Designing an antibody against a Halotalea alkalilenta aldolase

A histidine on a target helix lies where the starting antibody's heavy-chain loops CDR-H2 and CDR-H3 meet, with lysine and arginine side chains nearby. The target is 2,4-dihydroxyhept-2-ene-1,7-dioic acid aldolase from Halotalea alkalilenta, possibly just one domain of it, and the binder is an Fv. Every structure and binding change here is computed, and none has been measured.

Target sequence: MPVSHALTSTTNPELVINKLKRHWAHKENLTLSEHTDGLLIQFSRGRCLLTTQGNTLVAQLDSDDEAAHGHLETVMKEHLERFSPRDETLVLEWRRG

Starting design: VH: EVQLVESGGGLVQPGGSLRLSCAASGFTVSIYVIHWVRQAPGKGLEWVAYIYANVDLWYYADSVKGRFTISADTSKNTAYLQMNSLRAEDTAVYYCARSPSPLDGEDFSLLYFDYWGQGTLVTVSS VL: DIQMTQSPSSLSASVGDRVTITCRASQSISSYLAWYQQKPGKAPKLLIYSASSLQSGVPSRFSGSRSGTDFTLTISSLQPEDFATYYCQQYRYNPFTFGQGTKVEIK

In silico complex, binder last:
Amino acid sequence: MPVSHALTSTTNPELVINKLKRHWAHKENLTLSEHTDGLLIQFSRGRCLLTTQGNTLVAQLDSDDEAAHGHLETVMKEHLERFSPRDETLVLEWRRG
Amino acid sequence: EVQLVESGGGLVQPGGSLRLSCAASGFTVSIYVIHWVRQAPGKGLEWVAYIYANVDLWYYADSVKGRFTISADTSKNTAYLQMNSLRAEDTAVYYCARSPSPLDGEDFSLLYFDYWGQGTLVTVSS
Amino acid sequence: DIQMTQSPSSLSASVGDRVTITCRASQSISSYLAWYQQKPGKAPKLLIYSASSLQSGVPSRFSGSRSGTDFTLTISSLQPEDFATYYCQQYRYNPFTFGQGTKVEIK
């Protein structure tokens, strides 16, 4: 199963996670599970765990196959970067692990 | 039926203020991206701003940044454009427009304008 | 900001003519380009999205294509209702930008 992780700096990682929770609250094809230190997102063909560590947003993505993984990497990167705190440019780069 | 109806246009002096409304029906404003696009008389189209109210995400064109504020009231299913410090070059027909929901494709690849309102005229006389 | 250069600025054509309008982006926008039709006194109407996808309800005589940063709108056989101004618009990067427009007039 393909796995990727990313660490990225932001002054407000909780804000980014909370925007994502609100964005997908109405979406039928995924499940959100809140944790004390993050958010687990269950997609149909993969899952992403988001956690915060100070000013670091930590993302781990694992998927059922390579095609799903490439797609989910794109989905997560675009959403997290778009939900950057004001006056920041969040850049998320996946590393295969 | 998806509809967007603008209102609030009129004649205003330079330096004045005006608030435009975009009343939406047939869809929920907060989970779509709502844009303002303007067209000066005899000129082309210029994108002004958008809002995705669900996550308090907004952007402005440089020409209006600091003077205009886009907002939405989800209880009224309405978006607004507050225009302050108006200038003669802000004279235009102002359209509100909608993009497909960012929920649909699992990314923000659909930021074209599938529905438009009829427009409301703002005249800033100097 | 991404400049969208549209050509020609205007053209005259007859009913039945094949019409081609070109839009060039100042840098890569992938396929994040739309085409709109606007008639006098009316709001613009979406024709093409994603460079080549036809919007529902738009006649099949309209088509779009991409070659790198060059985008083309083609009307295969011009009809009387097609005399209008056409705009391209990129939606890859903020701020979203339009071409200056192409007015298609009756010859």

Numbering is sequential along each chain, and the histidine is target H23. Each candidate is built on and compared with the working design, the best one so far.

1. After heavy-chain V55P/Y59F/F108L, does the binder hold the target more or less avidly? Prediction: far less avidly, it seems, with no dependable bound structure. Before, V55 nestles against target K19, R22, H23 and F83, F108 lies against target H23, H79, R82 and F83, and Y59 only grazes target R82. Proline restricts the backbone and leucine offers less surface than phenylalanine, so either could unsettle this shared patch.

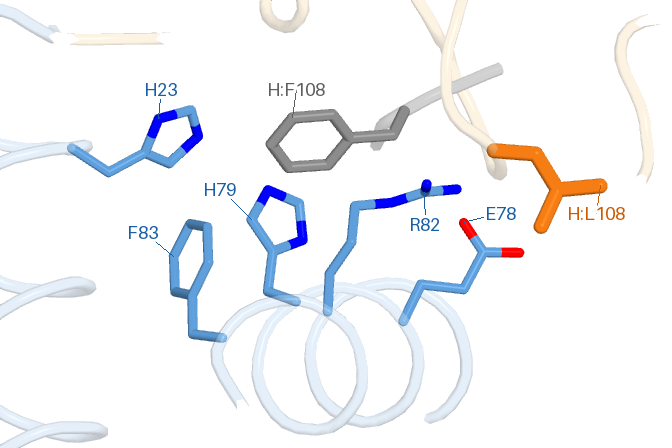
Heavy-chain F108L, overlaid on the earlier pose near target H23, H79, R82 and F83, with the old side chain gray, the new one orange and target residues blue. The close-ups each come from a single predicted structure, whose polar contacts are dashed; only those that persist from model to model count as bonds in the text.

2. True or false: heavy-chain D56F/W58F/F108Y strengthens binding. Prediction: false; binding gets much weaker, and the candidate cannot be placed reliably. In the working design, D56 forms a salt bridge with target R22 and W58 rests against target R86. Phenylalanine cannot keep that charge pair, a plausible cost, though the aromatic swaps may also contribute.

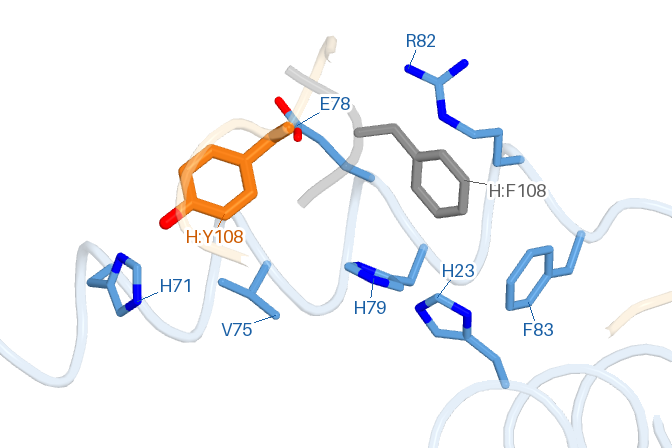
Heavy-chain F108Y, overlaid on the earlier pose near target H23, H79, R82 and F83.

3. Would heavy-chain L57Q/L111E disrupt binding? Prediction: no, it enhances binding. L57 leans on target R82, whereas Q57 hydrogen-bonds to target K19 and the R82 backbone and touches F83. Position 111 goes from brushing target R82 to lying against it in a salt bridge. The pose also shifts, ending the proximity of heavy-chain D107 to the like-charged target E78. Better charge matching probably helps, although neither substitution is tested alone. This candidate becomes the working design.

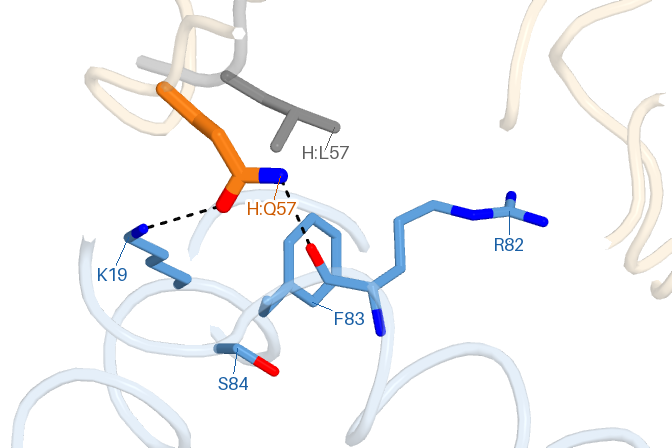
Heavy-chain L57Q beside target K19, R82 and F83.

4. With heavy-chain F108Q/L110D, is the target bound more or less avidly? Prediction: much less avidly, and no trustworthy pose emerges. In the working design, F108 now covers target H71, T74, V75 and E78, while L110 skims target H23 and R82. Making both greasy side chains polar may remove packing that steadies CDR-H3 on the helix.

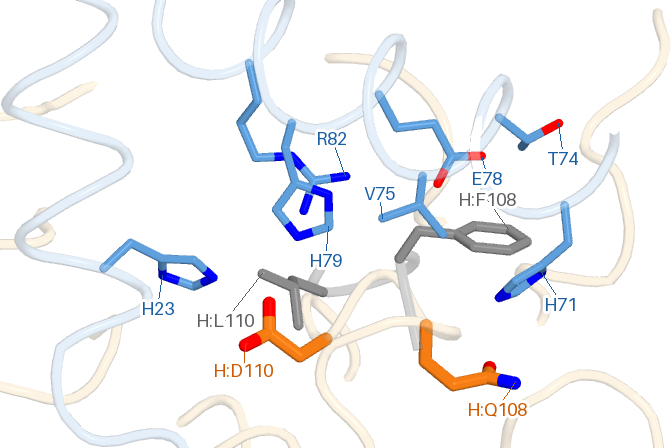
Heavy-chain F108Q/L110D near target H23, V75, E78 and R82.

5. True or false: heavy-chain Q57R/G105M with light-chain R92K tightens binding. Prediction: false; binding falls sharply, and the placement is uncertain. Heavy-chain Q57 sits between target K19 and R82, where arginine may be repelled. Heavy-chain G105 hydrogen-bonds to target K27 through its backbone and may have little room for a side chain. Light-chain R92 pairs with target E81, and lysine at least keeps that charge.

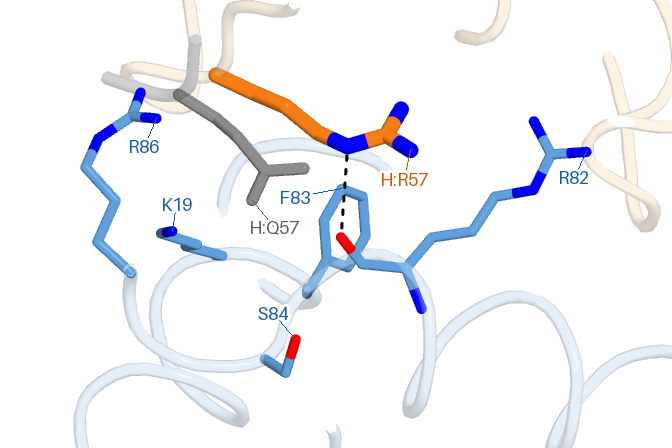
Heavy-chain Q57R near target K19, R82 and F83.

6. Would heavy-chain Y52M/G105S interfere with binding? Prediction: yes, severely, leaving no credible bound arrangement. Y52 hydrogen-bonds to target H23 and presses against both H23 and F83. Methionine has neither the hydroxyl nor the ring, and serine may also restrict the backbone that meets target K27.

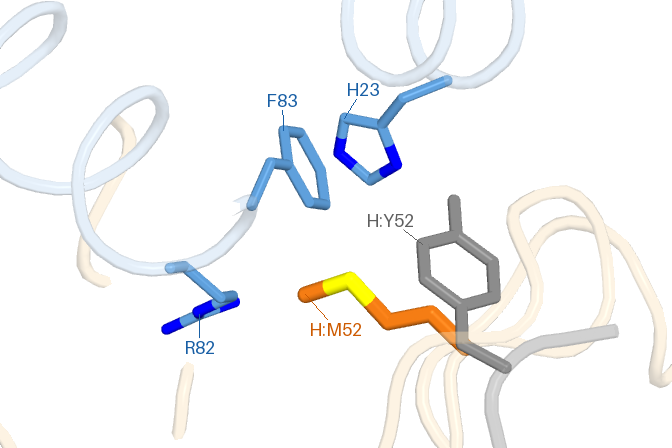
Heavy-chain Y52M near target H23, R82 and F83.

7. After heavy-chain L103F with light-chain Y32L/R92D, is binding more or less avid? Prediction: far less avid, with the pose left in doubt. Beforehand, heavy-chain L103 touches target H26, light-chain Y32 hydrogen-bonds to target E78, and light-chain R92 forms a salt bridge with target E81. Leucine cannot make that hydrogen bond and aspartate reverses the charge, so the light chain plausibly loses its hold on these glutamates.

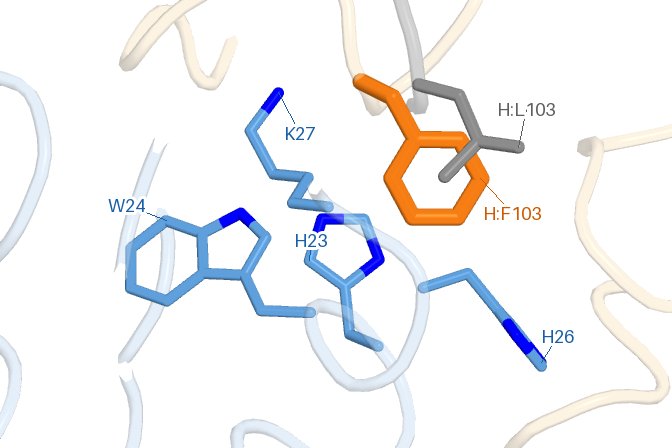
Heavy-chain L103F near target H23, H26 and K27.

8. True or false: heavy-chain F108W/E111I with light-chain Y93H improves binding. Prediction: false; binding gets weaker. The larger ring at heavy-chain 108 leaves target H71, T74, V75 and E78 for H79, R82 and F83. Heavy-chain I111 only glances off target R82, and light-chain 93 makes no lasting contact either way. The lost salt bridge to R82 is a likely cost, as is a lost backbone hydrogen bond from heavy-chain P102 to target K27.

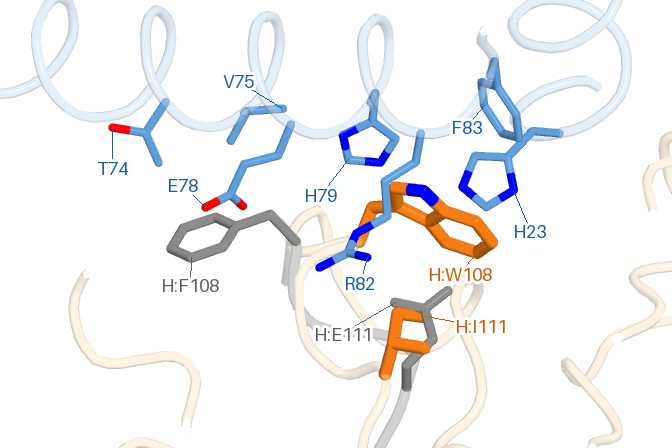
Heavy-chain F108W/E111I near target E78, H79, R82 and F83.

9. Would heavy-chain L103K/D107Y with light-chain R92H disrupt binding? Prediction: no, binding improves. Heavy-chain D107 has no steady partner, but Y107 settles among target K27, N29, L30, F43, L72 and V75 and hydrogen-bonds to the backbones of N29 and S44. Heavy-chain 103 loosens its contact with target H26, and light-chain 92 trades its salt bridge to target E81 for contact with E78. Replacing an unpaired acid near a partly nonpolar pocket may explain the gain. All three substitutions enter the working design.

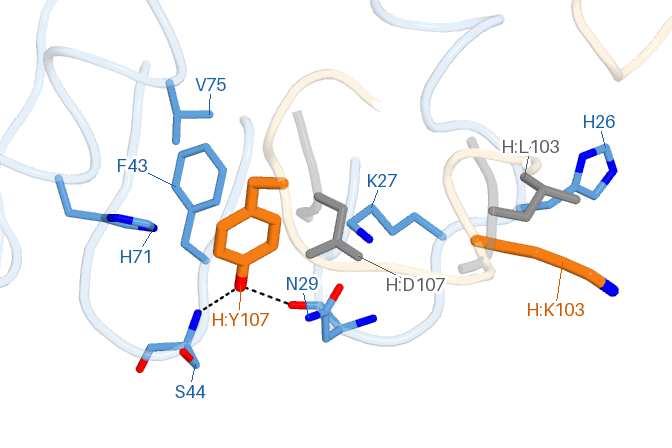
Heavy-chain D107Y/L103K near target H26, K27, N29, F43 and V75, with the old binder overlaid on the new pose.

10. Given heavy-chain K103L/Y107D with light-chain F96Y, does the binder grip more or less avidly? Prediction: much less avidly. Aspartate at heavy-chain 107 gives up the tyrosine's contacts and finds no stable replacement. Heavy-chain 103 remains at the fringe of target K27, and light-chain 96 has no steady contact before or after. The visible loss centers on 107, suggesting that aspartate suits this spot poorly.

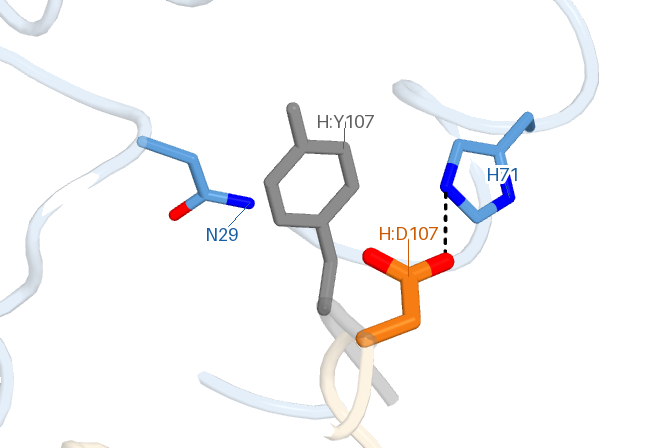
Heavy-chain Y107D near target N29 and H71, with the old binder overlaid on the new pose.

11. True or false: heavy-chain Q57R/G105R/Y107M strengthens binding. Prediction: false; binding is far weaker. R57 keeps the hydrogen bond to the target R82 backbone but loses K19 and F83. R105 meets target H23 and W24 instead of K27, and M107 retains only target V75. The pose shifts, breaking the salt bridge from heavy-chain E111 to target R82 and the hydrogen bond from light-chain Y32 to target E78. Two extra arginines may be hard to accommodate on this basic surface.

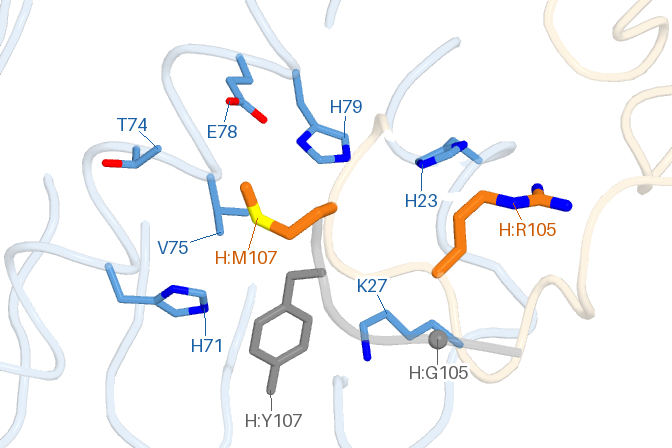
Heavy-chain Y107M/G105R near target H23, K27, V75 and H79.

12. Would heavy-chain Y52A/Y107K impair binding? Prediction: yes, heavily, and no reliable complex forms in the model. Alanine removes the ring and hydroxyl that engage target H23. Lysine brings positive charge to a position flanked by target K27, L30 and F43. Either could be responsible, though this is another large loss involving Y52.

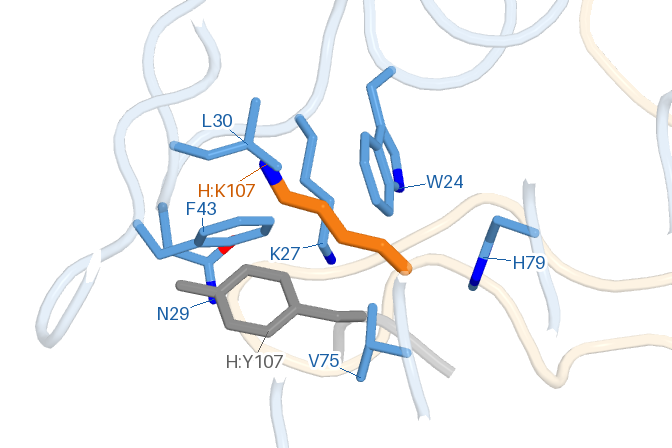
Heavy-chain Y107K, overlaid on the earlier pose near target K27, L30, F43 and V75.

13. After heavy-chain Q57G/G105S, is the target held more or less avidly? Prediction: far less avidly, with no convincing pose. Glycine strips away the side chain that reaches target K19 and F83. Serine again replaces the glycine whose backbone bonds to target K27, so lost packing and a stiffer loop are both possible causes.

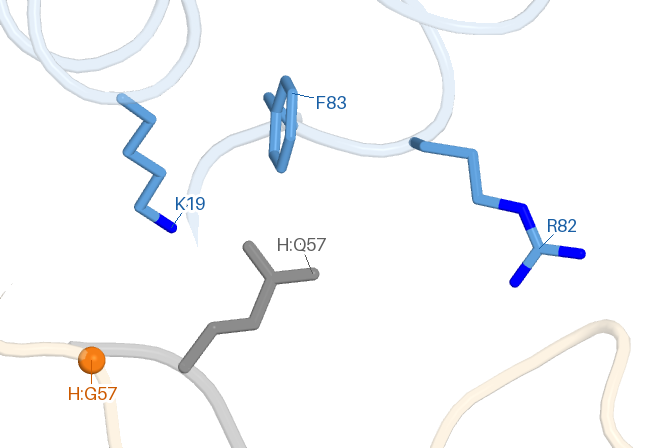
Heavy-chain Q57G near target K19, R82 and F83.

14. True or false: heavy-chain W58F/P102G/S109D reinforces binding. Prediction: false; binding weakens. F58 still lies against target R86, and position 109 goes from slight contact with target H79 to hydrogen bonds with H23 and H79 and a salt bridge with R82. However, G102 loses the proline's contact with target H23 and its backbone bond to K27. Hydrogen bonds from heavy-chain Q57 to target K19 and light-chain Y32 to target E78 also go. A floppier loop may outweigh the new polar contacts.

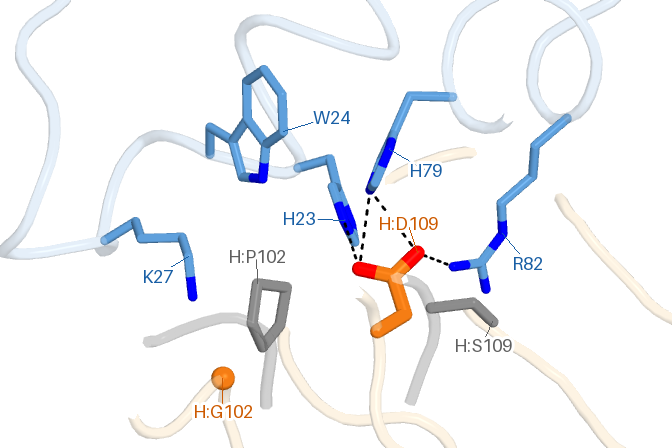
Heavy-chain S109D/P102G near target H23, K27, H79 and R82.

15. Would heavy-chain N54D/Q57E disrupt binding? Prediction: yes, greatly, and the bound position becomes uncertain. N54 hydrogen-bonds to the target R22 backbone, and Q57 to target K19 and the R82 backbone. Acids might seem suited to such basic neighbors, but unlike amides they cannot donate hydrogen bonds to backbone carbonyls. They may also repel the adjacent heavy-chain D56.

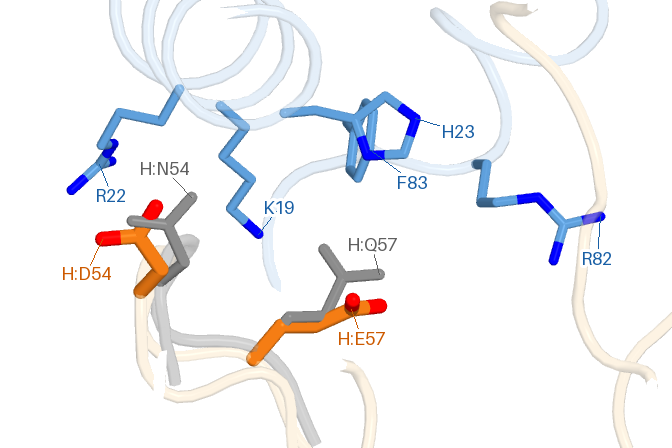
Heavy-chain Q57E/N54D, overlaid on the earlier pose near target K19, R22, R82 and F83.

16. After heavy-chain Q57I/Y107T with light-chain H92R, is binding more or less avid? Prediction: more avid, it seems. Heavy-chain I57 exchanges hydrogen bonds for nonpolar contact with target K19 and F83. Heavy-chain T107 vacates the tyrosine's pocket and only grazes target H79, while light-chain 92 loses target E78 and finds no steady partner. These changes alone do not explain the gain. Elsewhere, heavy-chain D56 gains a salt bridge with target R22, and heavy-chain S101 and K103 gain hydrogen bonds to target K27 and E28, so the loops may simply seat better. These substitutions are kept.

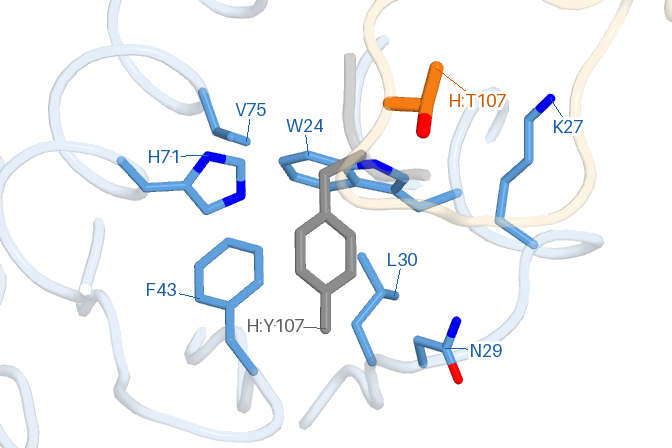
Heavy-chain Y107T near target K27, N29, L30, F43 and V75.

Candidate 16 is the best design overall, with a confidently modelled interface and far better predicted binding than the start. It carries heavy-chain L57I/L103K/D107T/L111E, and the light chain is back to its original sequence.

Final design: VH: EVQLVESGGGLVQPGGSLRLSCAASGFTVSIYVIHWVRQAPGKGLEWVAYIYANVDIWYYADSVKGRFTISADTSKNTAYLQMNSLRAEDTAVYYCARSPSPKDGETFSLEYFDYWGQGTLVTVSS VL: DIQMTQSPSSLSASVGDRVTITCRASQSISSYLAWYQQKPGKAPKLLIYSASSLQSGVPSRFSGSRSGTDFTLTISSLQPEDFATYYCQQYRYNPFTFGQGTKVEIK

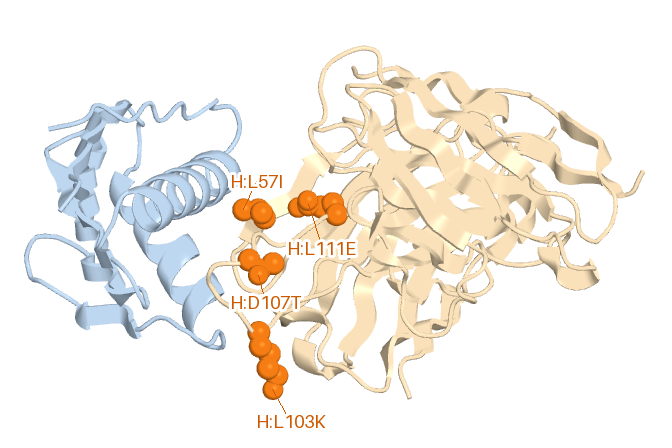
The whole final complex, with the target pale blue, the binder pale orange and side chains that differ from the start shown as orange spheres.

Since substitutions always come in groups, what the predictions favor at any one position is an inference. In heavy-chain CDR-H2, they favor tyrosine at 52 against target H23 and F83, an amide at 54 for the target R22 backbone, and valine at 55 against target K19, R22, H23 and F83. Position 56 suits an acid paired with target R22, 57 a neutral side chain such as isoleucine or glutamine reaching target K19 and F83, and 58 an aromatic ring against target R86.

In heavy-chain CDR-H3, they favor a backbone that hydrogen-bonds to target W24, K27 and E28, with proline at 102 and glycine at 105. In the final model, heavy-chain D104 and E106 add hydrogen bonds to target N29 and H71. Phenylalanine at heavy-chain 108 covers target E78, H79 and R82, glutamate at heavy-chain 111 pairs with target R82, and light-chain Y32 bonds to target E78. Heavy-chain 107 does well with tyrosine or threonine, so filling its pocket appears optional.

The predictions discourage charge at heavy-chain 57 or 107, glycine at 57, any side chain at 105, and replacing the rings of heavy-chain Y52 and F108.